Designing a nanobody against a putative Carnobacterium lipoprotein

How can a nanobody grip a surface where charged side chains lie among greasy ones? This site on a putative lipoprotein from Carnobacterium mixes arginines, lysines and glutamates with leucines, valines and tyrosines, so a binder has to cover nonpolar patches without stranding the charges beside them. All structures and outcomes here are computed, and experiments might show something different.

Target sequence: MKKRIVYSVLVSLAFVLTSCGTPEKKKTAETKTAEANESSQIRIDTPYLPKPGSIKVAGENVAIGDIDFSIKKVSKLDGVNGTKLAFIQYKVTNNTQQKNRPSEFWYRYVRVTQDSNIPLTVGALPFEEKENKNGKLVKKANRFLEKEQTTDGAVLYVLENDSDVKITYLDTDYQEISSQNYSLD

Starting nanobody: EVQLVESGGGLVQPGGSLRLSCAASGRTFGLPVMGWYRQAPGKGRELVAGINTGVDTTGYADSVKGRFTISRDNAKNTLYLQMNSLRPEDTAVYYCAFTAPGVGFSDAEDYWYWGQGTLVTVSS

This is the structural model for those sequences.
């Protein structure tokens, strides 16, 4: 279990500071971070908010406002710590005017349960899956999809048993619109 | 909308301790993956610690292992970072972040919601 700031490795590591007079004492030991409002900073975009009544379901197609999902496959995979996962693969198109993360809208407006009404816990693939096909689908679903682009993606849930998976779609007030059952054979 | 607010930063001497809190408001949709990132002056953000409570895993940057502990109180919807044996190199703005799970918590690009940050200064 190890995490590194690989994504920030592009950043110089000249931040060793001491306030006690070492040769590396920065003239501005507290050099402001000024949020570094530019370049490599992670920016908070204004989130896309679907309007009431704009979540629509037709078979395997679900529109969450202008973000269109088409479910391609629901299958079972192994997860971390001996868990079993429902692996829901979809195609998604971002027809909004801004970049959006597909999974953010899926998890917000879609509930997944089995024979109870308790929402399933969102799961995780083993670390070894990070760079294979399944890991890449999950990553694409979690990352920004540019406007007018389409990608394949996936979401995953920890199974409680071998019963069917029930996918329930919610409107913007989080009331149920419809639901569908999927077998995990 | 989810909002994340960090607190608990401040000035502390080397060797001291601080506990950061990140309170989440709004609907989190059961997102089990959370992380603490930090940004030192003139540097990019780097992962400090991550936790996935859905599958009970944690991870730490090598520079903080054994000194920092991440935890979450699901009932209070609050993420914590206990920072012990603080060093001047730990001086940074600390941000909490939430996301859906995937294959880990090490890529900042995968995090959906970010707090405004809380400043930690380690100096005598």
């Amino acid at each position: 279990m190890k995490k590194r700031i690989v994504y920030s490795v592009l950043v110089s590591l000249a931040f060793v500071l001491t306030s006690c007079g070492t040769p590396e004492k920065k003239k501005t030991a507290e050099t402001k971070t000024a949020e570094a409002n530019e370049s490599s900073q992670i920016r908070i975009d204004t989130p896309y908010l679907p309007k009431p009544g704009s979540i629509k379901v037709a078979g395997e197609n679900v529109a969450i406002g202008d973000i269109d999902f088409s479910i391609k496959k629901v299958s079972k995979l192994d997860g971390v710590n001996g868990t079993k996962l429902a692996f829901i693969q979809y195609k998604v198109t971002n027809n909004t005017q801004q970049k959006n993360r597909p999974s953010e809208f899926w998890y917000r407006y879609v509930r997944v349960t089995q024979d109870s009404n308790i929402p399933l816990t969102v799961g995780a693939l083993p670390f070894e899956e990070k760079e294979n096909k399944n890991g890449k689908l999950v990553k694409k679903a979690n990352r920004f999809l540019e406007k007018e682009q389409t990608t394949d993606g996936a979401v995953l849930y920890v199974l409680e048993n071998d019963s069917d998976v029930k996918i329930t779609y919610l409107d913007t007030d989080y009331q149920e619109i419809s639901s569908q059952n999927y077998s995990l054979d | 909308e989810v909002q994340l607010v960090e607190s608990g930063g401040g000035l502390v001497q080397p060797g001291g301790s601080l506990r950061l809190s990140c309170a989440a408001s709004g609907r989190t949709f059961g997102l089990p993956v959370m992380g603490w990132y930090r940004q030192a002056p003139g540097k990019g953000r780097e992962l400090v610690a991550g936790i996935n409570t859905g599958v009970d895993t944690t991870g730490y940057a090598d520079s903080v292992k054994g000194r920092f502990t991440i935890s979450r109180d699901n009932a209070k919807n609050t993420l914590y970072l206990q920072m012990n044996s603080l060093r001047p190199e730990d001086t940074a703005v600390y941000y909490c972040a939430f996301t859906a799970p995937g294959v880990g918590f090490s890529d900042a690009e995968d995090y959906w919601y970010w707090g405004q940050g809380t400043l930690v200064t380690v100096s005598s």

Numbering runs sequentially along each chain and follows no antibody scheme. Every swap is made in the nanobody, in one of its binding loops (CDR1, CDR2 and CDR3). Each trial is built on and compared with the template, meaning the best design so far.

1. Q: In CDR3, Ser106 hydrogen-bonds to target Lys130, and Asp107 forms a salt bridge with target Arg143. What does Ser106Asn/Asp107Gln do? A: Predicted affinity decreases, so the template stays. The pose shifts and neither amide finds a steady partner, although binder Val103 gains contact with target Gly135. Losing the polar links probably outweighs that gain.

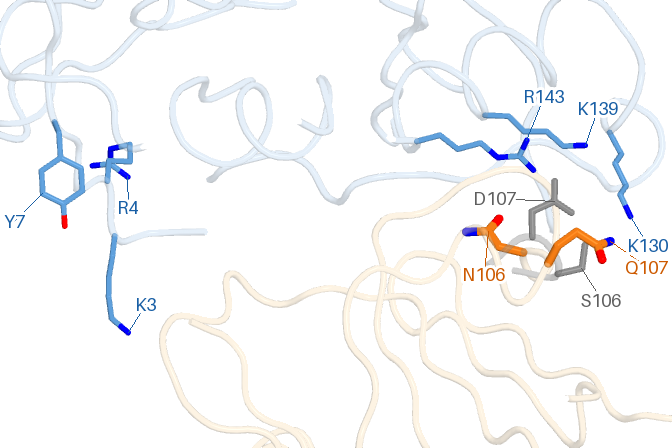
Asp107Gln and Ser106Asn near target Lys130 and Arg143, with old side chains gray, new ones orange and target residues blue. These views use one predicted model apiece and draw its polar contacts as dashes; the text goes by what most predictions agree on, which may be fewer bonds.

2. Q: In CDR1, Gly30 grazes target Val122 and Pro32 rests against it, while Asp56 in CDR2 brushes target Asn81. How does Gly30Tyr/Pro32Asn/Asp56Gly fare? A: It outperforms in silico and becomes the template. The nanobody adopts a different pose, where Tyr30 and Gly56 have no steady partners and Asn32 only skims target Thr121 and Val122. These contacts do not explain the gain.

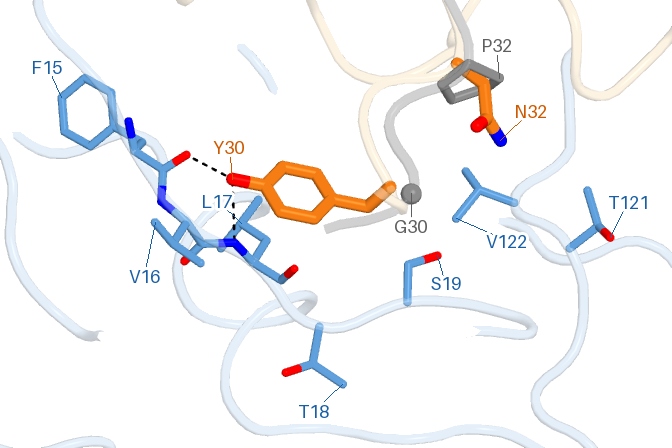
Gly30Tyr and Pro32Asn near target Thr121 and Val122, with the old binder laid onto the new pose.

3. Q: Gly54 in CDR2 lightly touches target Thr121, and Asp107 pairs with target Arg143. What follows from Gly54His/Asp107Trp? A: Predicted affinity decreases sharply, and the template is unchanged. In a shifted pose, His54 lies against target Thr121 and Val158, and Trp107 against target Lys130. The added packing seems a poor exchange for the salt bridge, though bulk at 54 could also hurt.

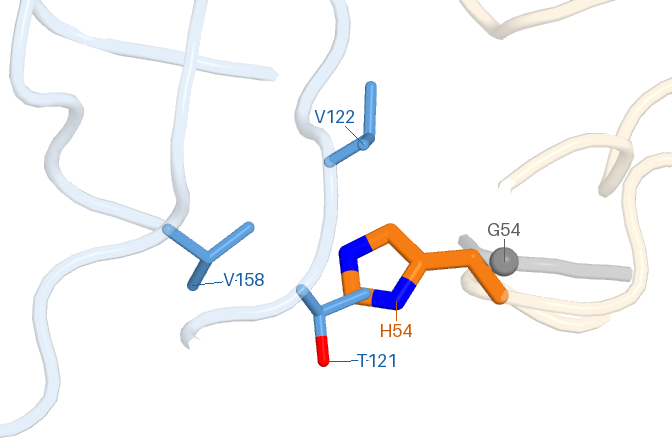
Gly54His beside target Thr121, Val122 and Val158.

4. Q: Tyr30 has no steady partner, while Tyr113 in CDR3 hydrogen-bonds to target Glu104. What is the effect of Tyr30Ser/Tyr113Met? A: The pair is predicted to be very damaging and is dropped. Ser30 grazes target Val122, and Met113 holds nothing steadily. As the pose shifts, binder Phe29 meets target Arg108, but binder Val103 leaves target Leu125. Methionine has no hydroxyl to offer Glu104, which may account for part of the loss.

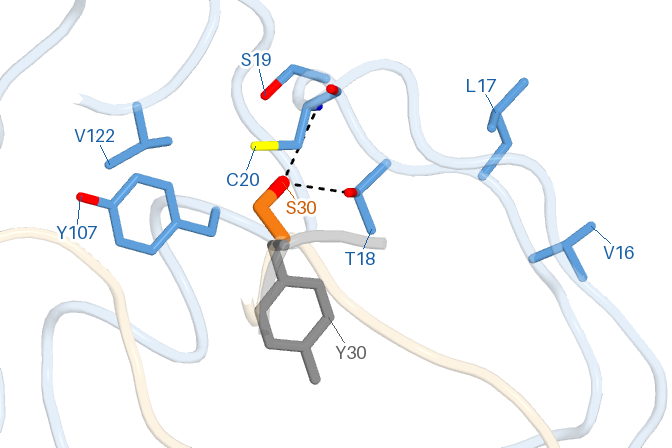
Tyr30Ser near target Tyr107 and Val122.

5. Q: Val103 in CDR3 sits against target Leu125, Phe127 and Lys130, and Tyr30 lacks a steady contact. How does Tyr30Ser/Val103Gly compare? A: It underperforms badly in silico, leaving the template in place. No reliable pose emerges. Glycine would leave the nonpolar patch uncovered, but Tyr30Ser also appears in trial 4 and may contribute.

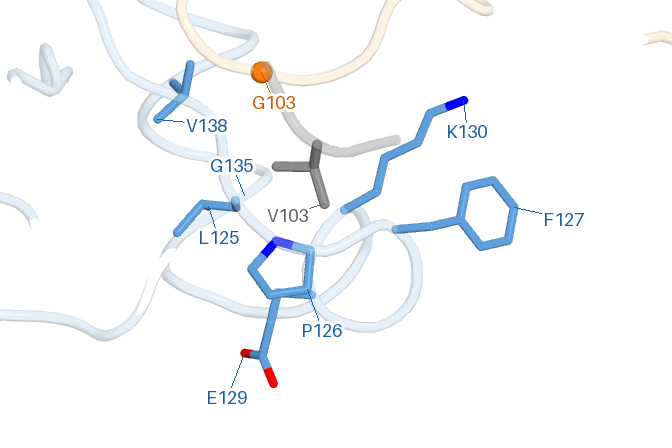
Val103Gly near target Leu125, Phe127 and Lys130.

6. Q: With Tyr30 still unpartnered and Tyr113 bonded to target Glu104, what does Tyr30Asp/Tyr113Ser do? A: It is expected to reduce affinity greatly and is set aside. The complex cannot be modelled with confidence. Serine keeps a hydroxyl but may be too short to reach Glu104, and the new charge at 30 is another possible cause.

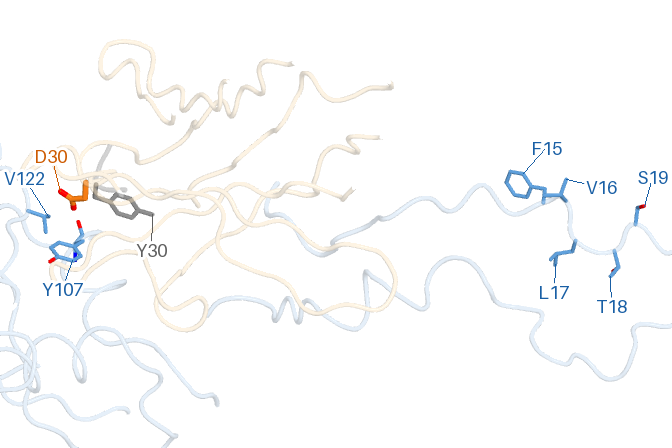
Tyr30Asp near target Tyr107 and Val122.

7. Q: Arg27 in CDR1 leans on target Tyr174. Trp112 in CDR3 covers target Arg101, Ser103, Glu104 and Asn142, and hydrogen-bonds to the Asn142 backbone. What comes of Arg27Gln/Trp112Asn? A: It is predicted to diminish binding, so the template stands. In a shifted pose, Gln27 hydrogen-bonds to Tyr174, while Asn112 bonds to Arg101 and Glu104 and still rests on Arg101. These new bonds may not make up for the broad surface of a ring.

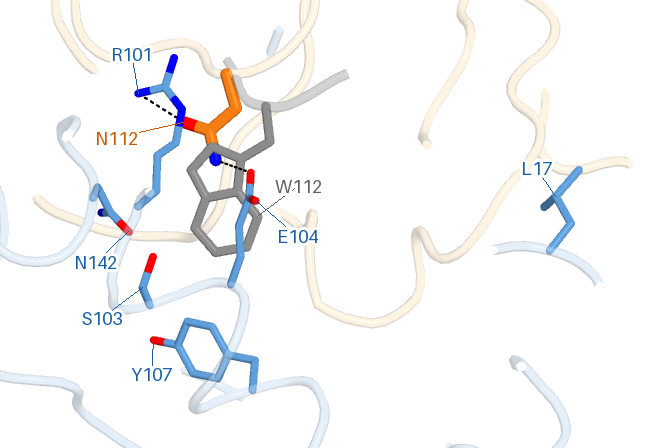
Trp112Asn among target Arg101, Ser103, Glu104 and Asn142.

8. Q: Phe29 in CDR1 has no steady partner, Gly54 brushes target Thr121, and Asp110 in CDR3 forms a salt bridge with target Arg143. How does Phe29Leu/Gly54Leu/Asp110Ile fare? A: Predicted affinity decreases steeply, and the swaps are discarded. The binding geometry is uncertain. Isoleucine cannot pair with arginine, and leucine may crowd position 54, but the effects cannot be separated.

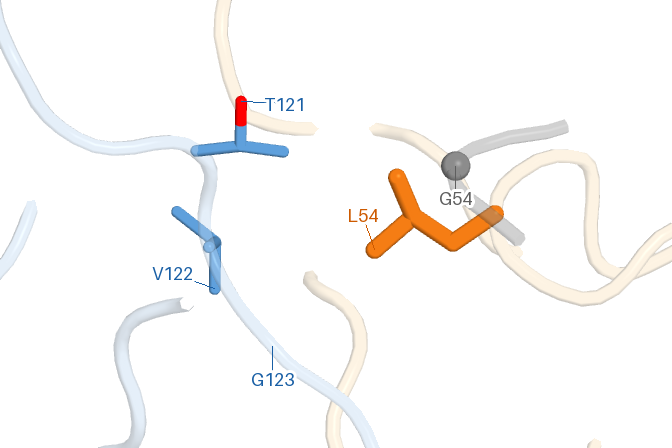
Gly54Leu beside target Thr121, Val122 and Gly123.

9. Q: Arg27 rests on target Tyr174, while Glu109 in CDR3 lies along target Arg143 and pairs with its charge. What does Arg27Ile/Glu109Leu bring? A: This variant underperforms by a wide margin in silico and is not kept. It has no dependable pose. Leucine could preserve packing on Arg143 but not the salt bridge, a plausible source of the loss.

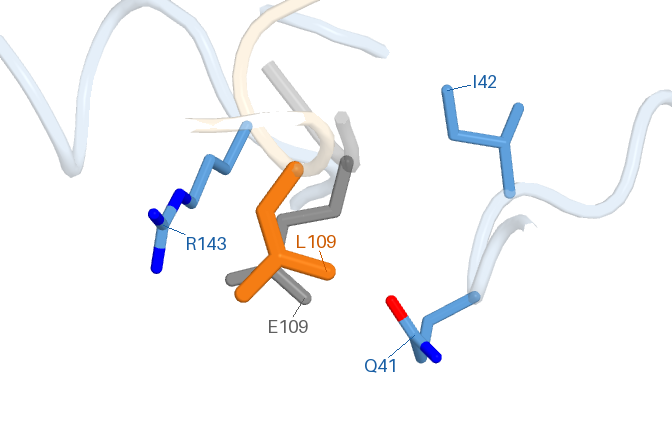
Glu109Leu near target Arg143, with the variant laid onto the earlier design's pose.

10. Q: Arg27, Asp107 and Tyr113 contact target Tyr174, Arg143 and Glu104, respectively. What happens with Arg27Phe/Asp107Ser/Tyr113Arg? A: The set is predicted to be severely damaging, and the template holds. No convincing placement is found. Arginine might in principle pair with Glu104, but removing an acid while adding a base probably suits this arginine-rich site poorly.

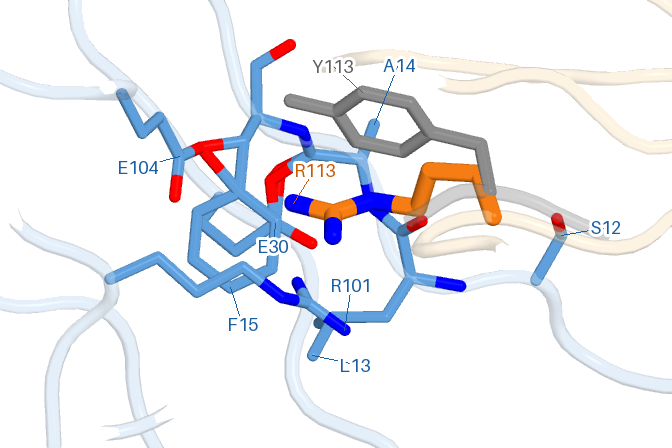
Tyr113Arg near target Arg101 and Glu104, with the variant laid onto the earlier design's pose.

11. Q: Asn32 skims target Thr121 and Val122, and Gly104 in CDR3 grazes target Leu125. What is the result of Asn32Asp/Gly104Lys? A: It is expected to reduce affinity markedly and goes no further. The pose is unresolved. Both swaps put charge beside uncharged target residues, where shedding water could be costly.

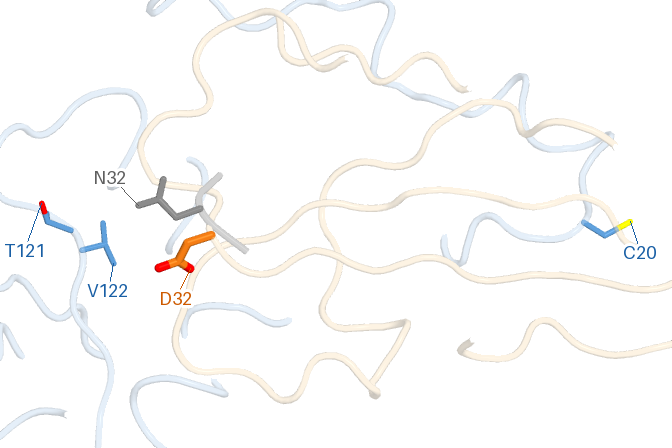
Asn32Asp beside target Thr121 and Val122.

12. Q: Thr57 in CDR2 brushes target Asn81, and Asp107 pairs with target Arg143. How does Thr57Leu/Asp107Asn compare? A: Predicted affinity decreases, so nothing is carried forward. Leu57 only skims target Val80 and Asn81, Asn107 has no steady partner, and the shifted pose takes binder Val103 off target Leu125. Asparagine is close to aspartate in shape, which suggests that the charge matters at 107.

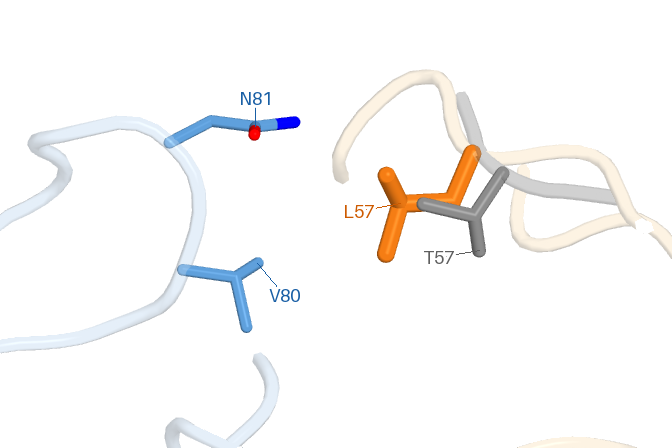
Thr57Leu beside target Val80 and Asn81.

13. Q: In CDR3, Gly102 makes a backbone-to-backbone hydrogen bond with target Leu125, Glu109 pairs with target Arg143, and Tyr111 grazes target Arg101. What does Gly102Ser/Glu109Tyr/Tyr111His do? A: It is predicted to diminish binding, and the template remains. Ser102 keeps the backbone bond in a shifted pose, but His111 has no steady contact, and Tyr109 turns to target Ile5 and Glu35. Giving up the link to Arg143 is a likely cost.

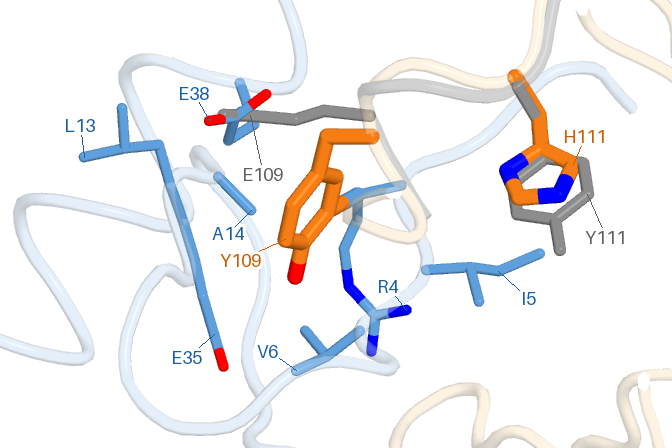
Glu109Tyr and Tyr111His with target Ile5 and Glu35, the old binder being laid onto the new pose.

14. Q: Glu109 and Asp110 pair with target Arg143, and Trp112 spans target Arg101, Ser103, Glu104 and Asn142. What follows from Glu109Thr/Asp110Tyr/Trp112Thr? A: Predicted affinity decreases heavily, and the variant is dropped. No trustworthy pose results. Removing the acids together with the large ring probably strips this end of CDR3 of much of its grip.

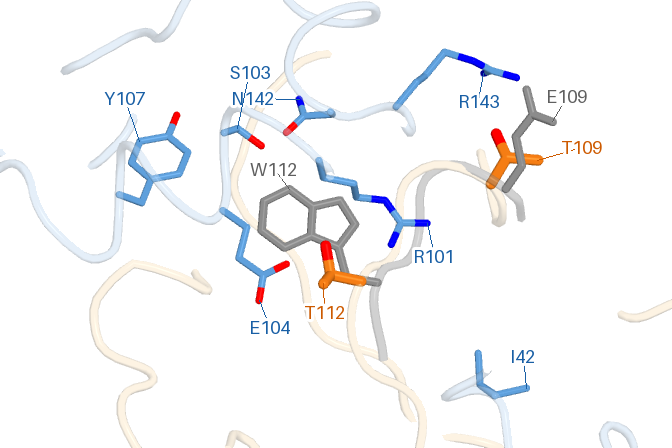
Trp112Thr and Glu109Thr near target Arg101, Glu104, Asn142 and Arg143.

15. Q: Tyr30 has no steady partner, Gly102 bonds to the backbone of target Leu125, and Gly104 lightly touches the same residue. How does Tyr30Ile/Gly102Ser/Gly104Ala fare? A: It underperforms in silico, so the template is retained. In a shifted pose, Ile30 meets target Tyr107, Ser102 keeps its bond and reaches target Val138, and Ala104 adds a backbone bond to Leu125. The contacts look richer and leave the loss unexplained.

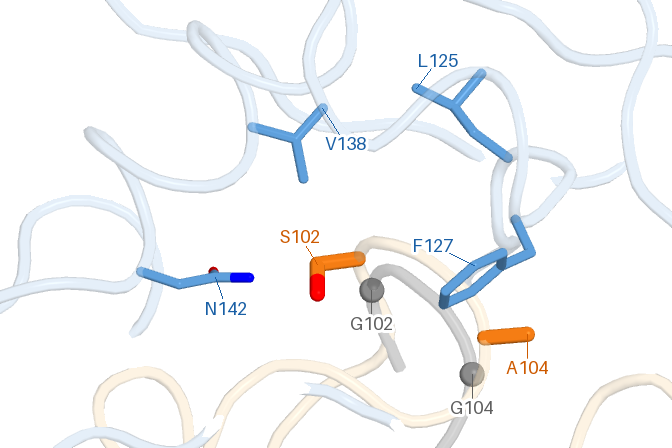
Gly102Ser and Gly104Ala near target Leu125 and Val138.

16. Q: Pro101 in CDR3 rests on target Val122, and its backbone hydrogen-bonds to target Asn142. Trp112 covers target Arg101, Ser103, Glu104 and Asn142. What is the effect of Pro101Ala/Trp112Tyr? A: The pair is predicted to be advantageous and becomes the template. The pose shifts, with Ala101 keeping the Asn142 bond and touching target Leu156. Tyr112 lies against Arg101, Glu104 and Asn142, hydrogen-bonding to Asn142 and the Glu104 backbone. The backbones of binder Glu109 and Tyr111 also bond to Arg101. A smaller polar ring and a less rigid loop may seat CDR3 better, though neither swap is tested alone.

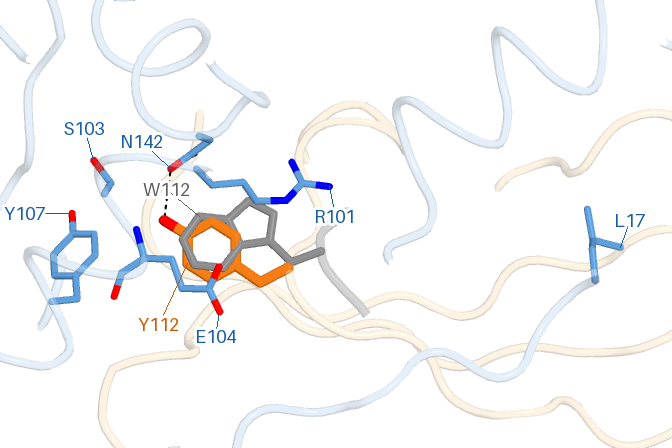
Trp112Tyr among target Arg101, Ser103, Glu104 and Asn142.

17. Q: Asp107 now pairs with target Lys130 and Arg143, and Tyr113 hydrogen-bonds to target Glu104 and Arg108. What does Asp107Glu/Tyr113Gly do? A: It is expected to reduce affinity and is not adopted. Glu107 keeps only the Arg143 bridge, Gly113 has no steady contact, and the shifted pose brings binder Arg27 near target Arg111. Both the lost links and this meeting of like charges could contribute.

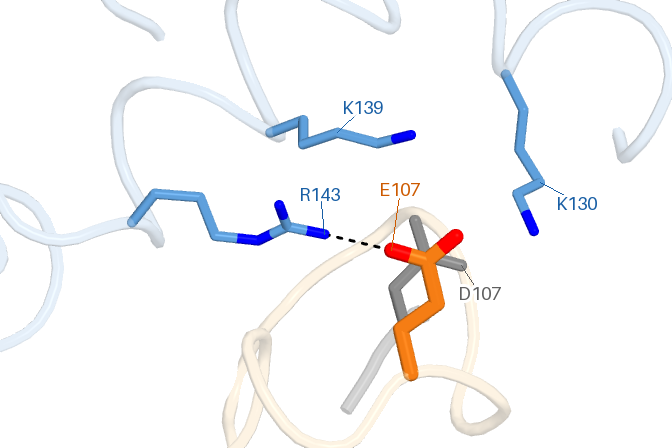
Asp107Glu near target Lys130, Lys139 and Arg143.

18. Q: Arg27 now lacks a steady partner, while Val103 touches target Leu125, Phe127, Lys130 and Gly135. What comes of Arg27Ile/Val103Phe? A: It is predicted to boost binding and becomes the template. In a shifted pose, Ile27 rests on target Tyr174, and Phe103 trades Phe127 for target Val138 and Lys139 while keeping the other partners. Binder Phe29 settles on target Arg111, and binder Tyr113 on target Glu104. The larger ring probably fills its patch better, and isoleucine removes a positive charge near Arg111. Arg27Ile also appears in trial 9, which hints that Glu109Leu is the problem there, although the templates differ.

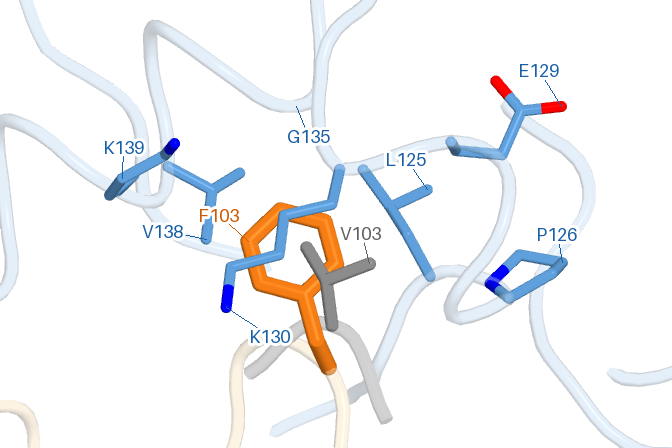
Val103Phe among target Leu125, Lys130, Gly135, Val138 and Lys139.

The best design overall comes from trial 18 and carries Arg27Ile/Gly30Tyr/Pro32Asn/Asp56Gly/Pro101Ala/Val103Phe/Trp112Tyr. It far outperforms the starting nanobody in silico, and its predicted interface is moderately confident.

Final nanobody: EVQLVESGGGLVQPGGSLRLSCAASGITFYLNVMGWYRQAPGKGRELVAGINTGVGTTGYADSVKGRFTISRDNAKNTLYLQMNSLRPEDTAVYYCAFTAAGFGFSDAEDYYYWGQGTLVTVSS

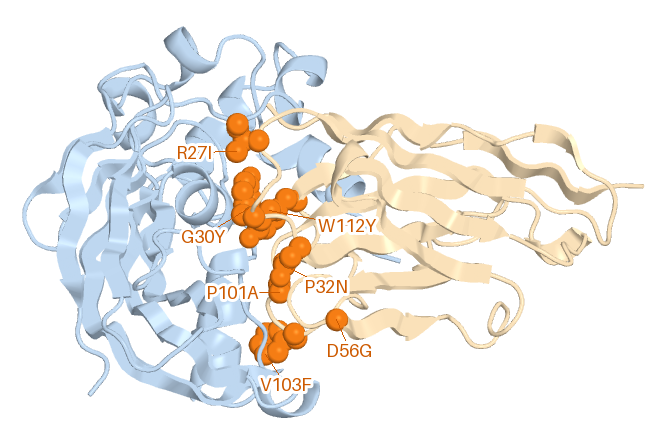
The whole final complex, with the target pale blue, the binder pale orange and side chains that differ from the start as orange spheres.

What does this target want from a binder? Every trial combines swaps, so lessons about single positions are inferences. The predictions favor an interface carried mainly by CDR3, with acids at binder positions 107, 109 and 110 around target Arg143, and Asp107 also reaching target Lys130. They favor phenylalanine at 103 against target Leu125, Val138 and the neighboring lysines, next to the backbone bond from binder Gly102 to Leu125. Tyrosines at 112 and 113 supply both packing and hydrogen bonds around target Glu104.

In CDR1 of the final model, nonpolar Ile27 meets target Tyr174, aromatic Phe29 meets target Arg111, and Tyr30 lies on target Tyr107 and Arg108. Neutral Asn32 bonds to the backbone of target Val122. In CDR2, Val55 rests on target Val80.

The predictions disfavor designs that neutralize the CDR3 acids, strip the side chain from 103, lose the ring at 112 or replace the tyrosine at 30 or 113. They also advise caution with bulk at 54 and charge at 32 or 104.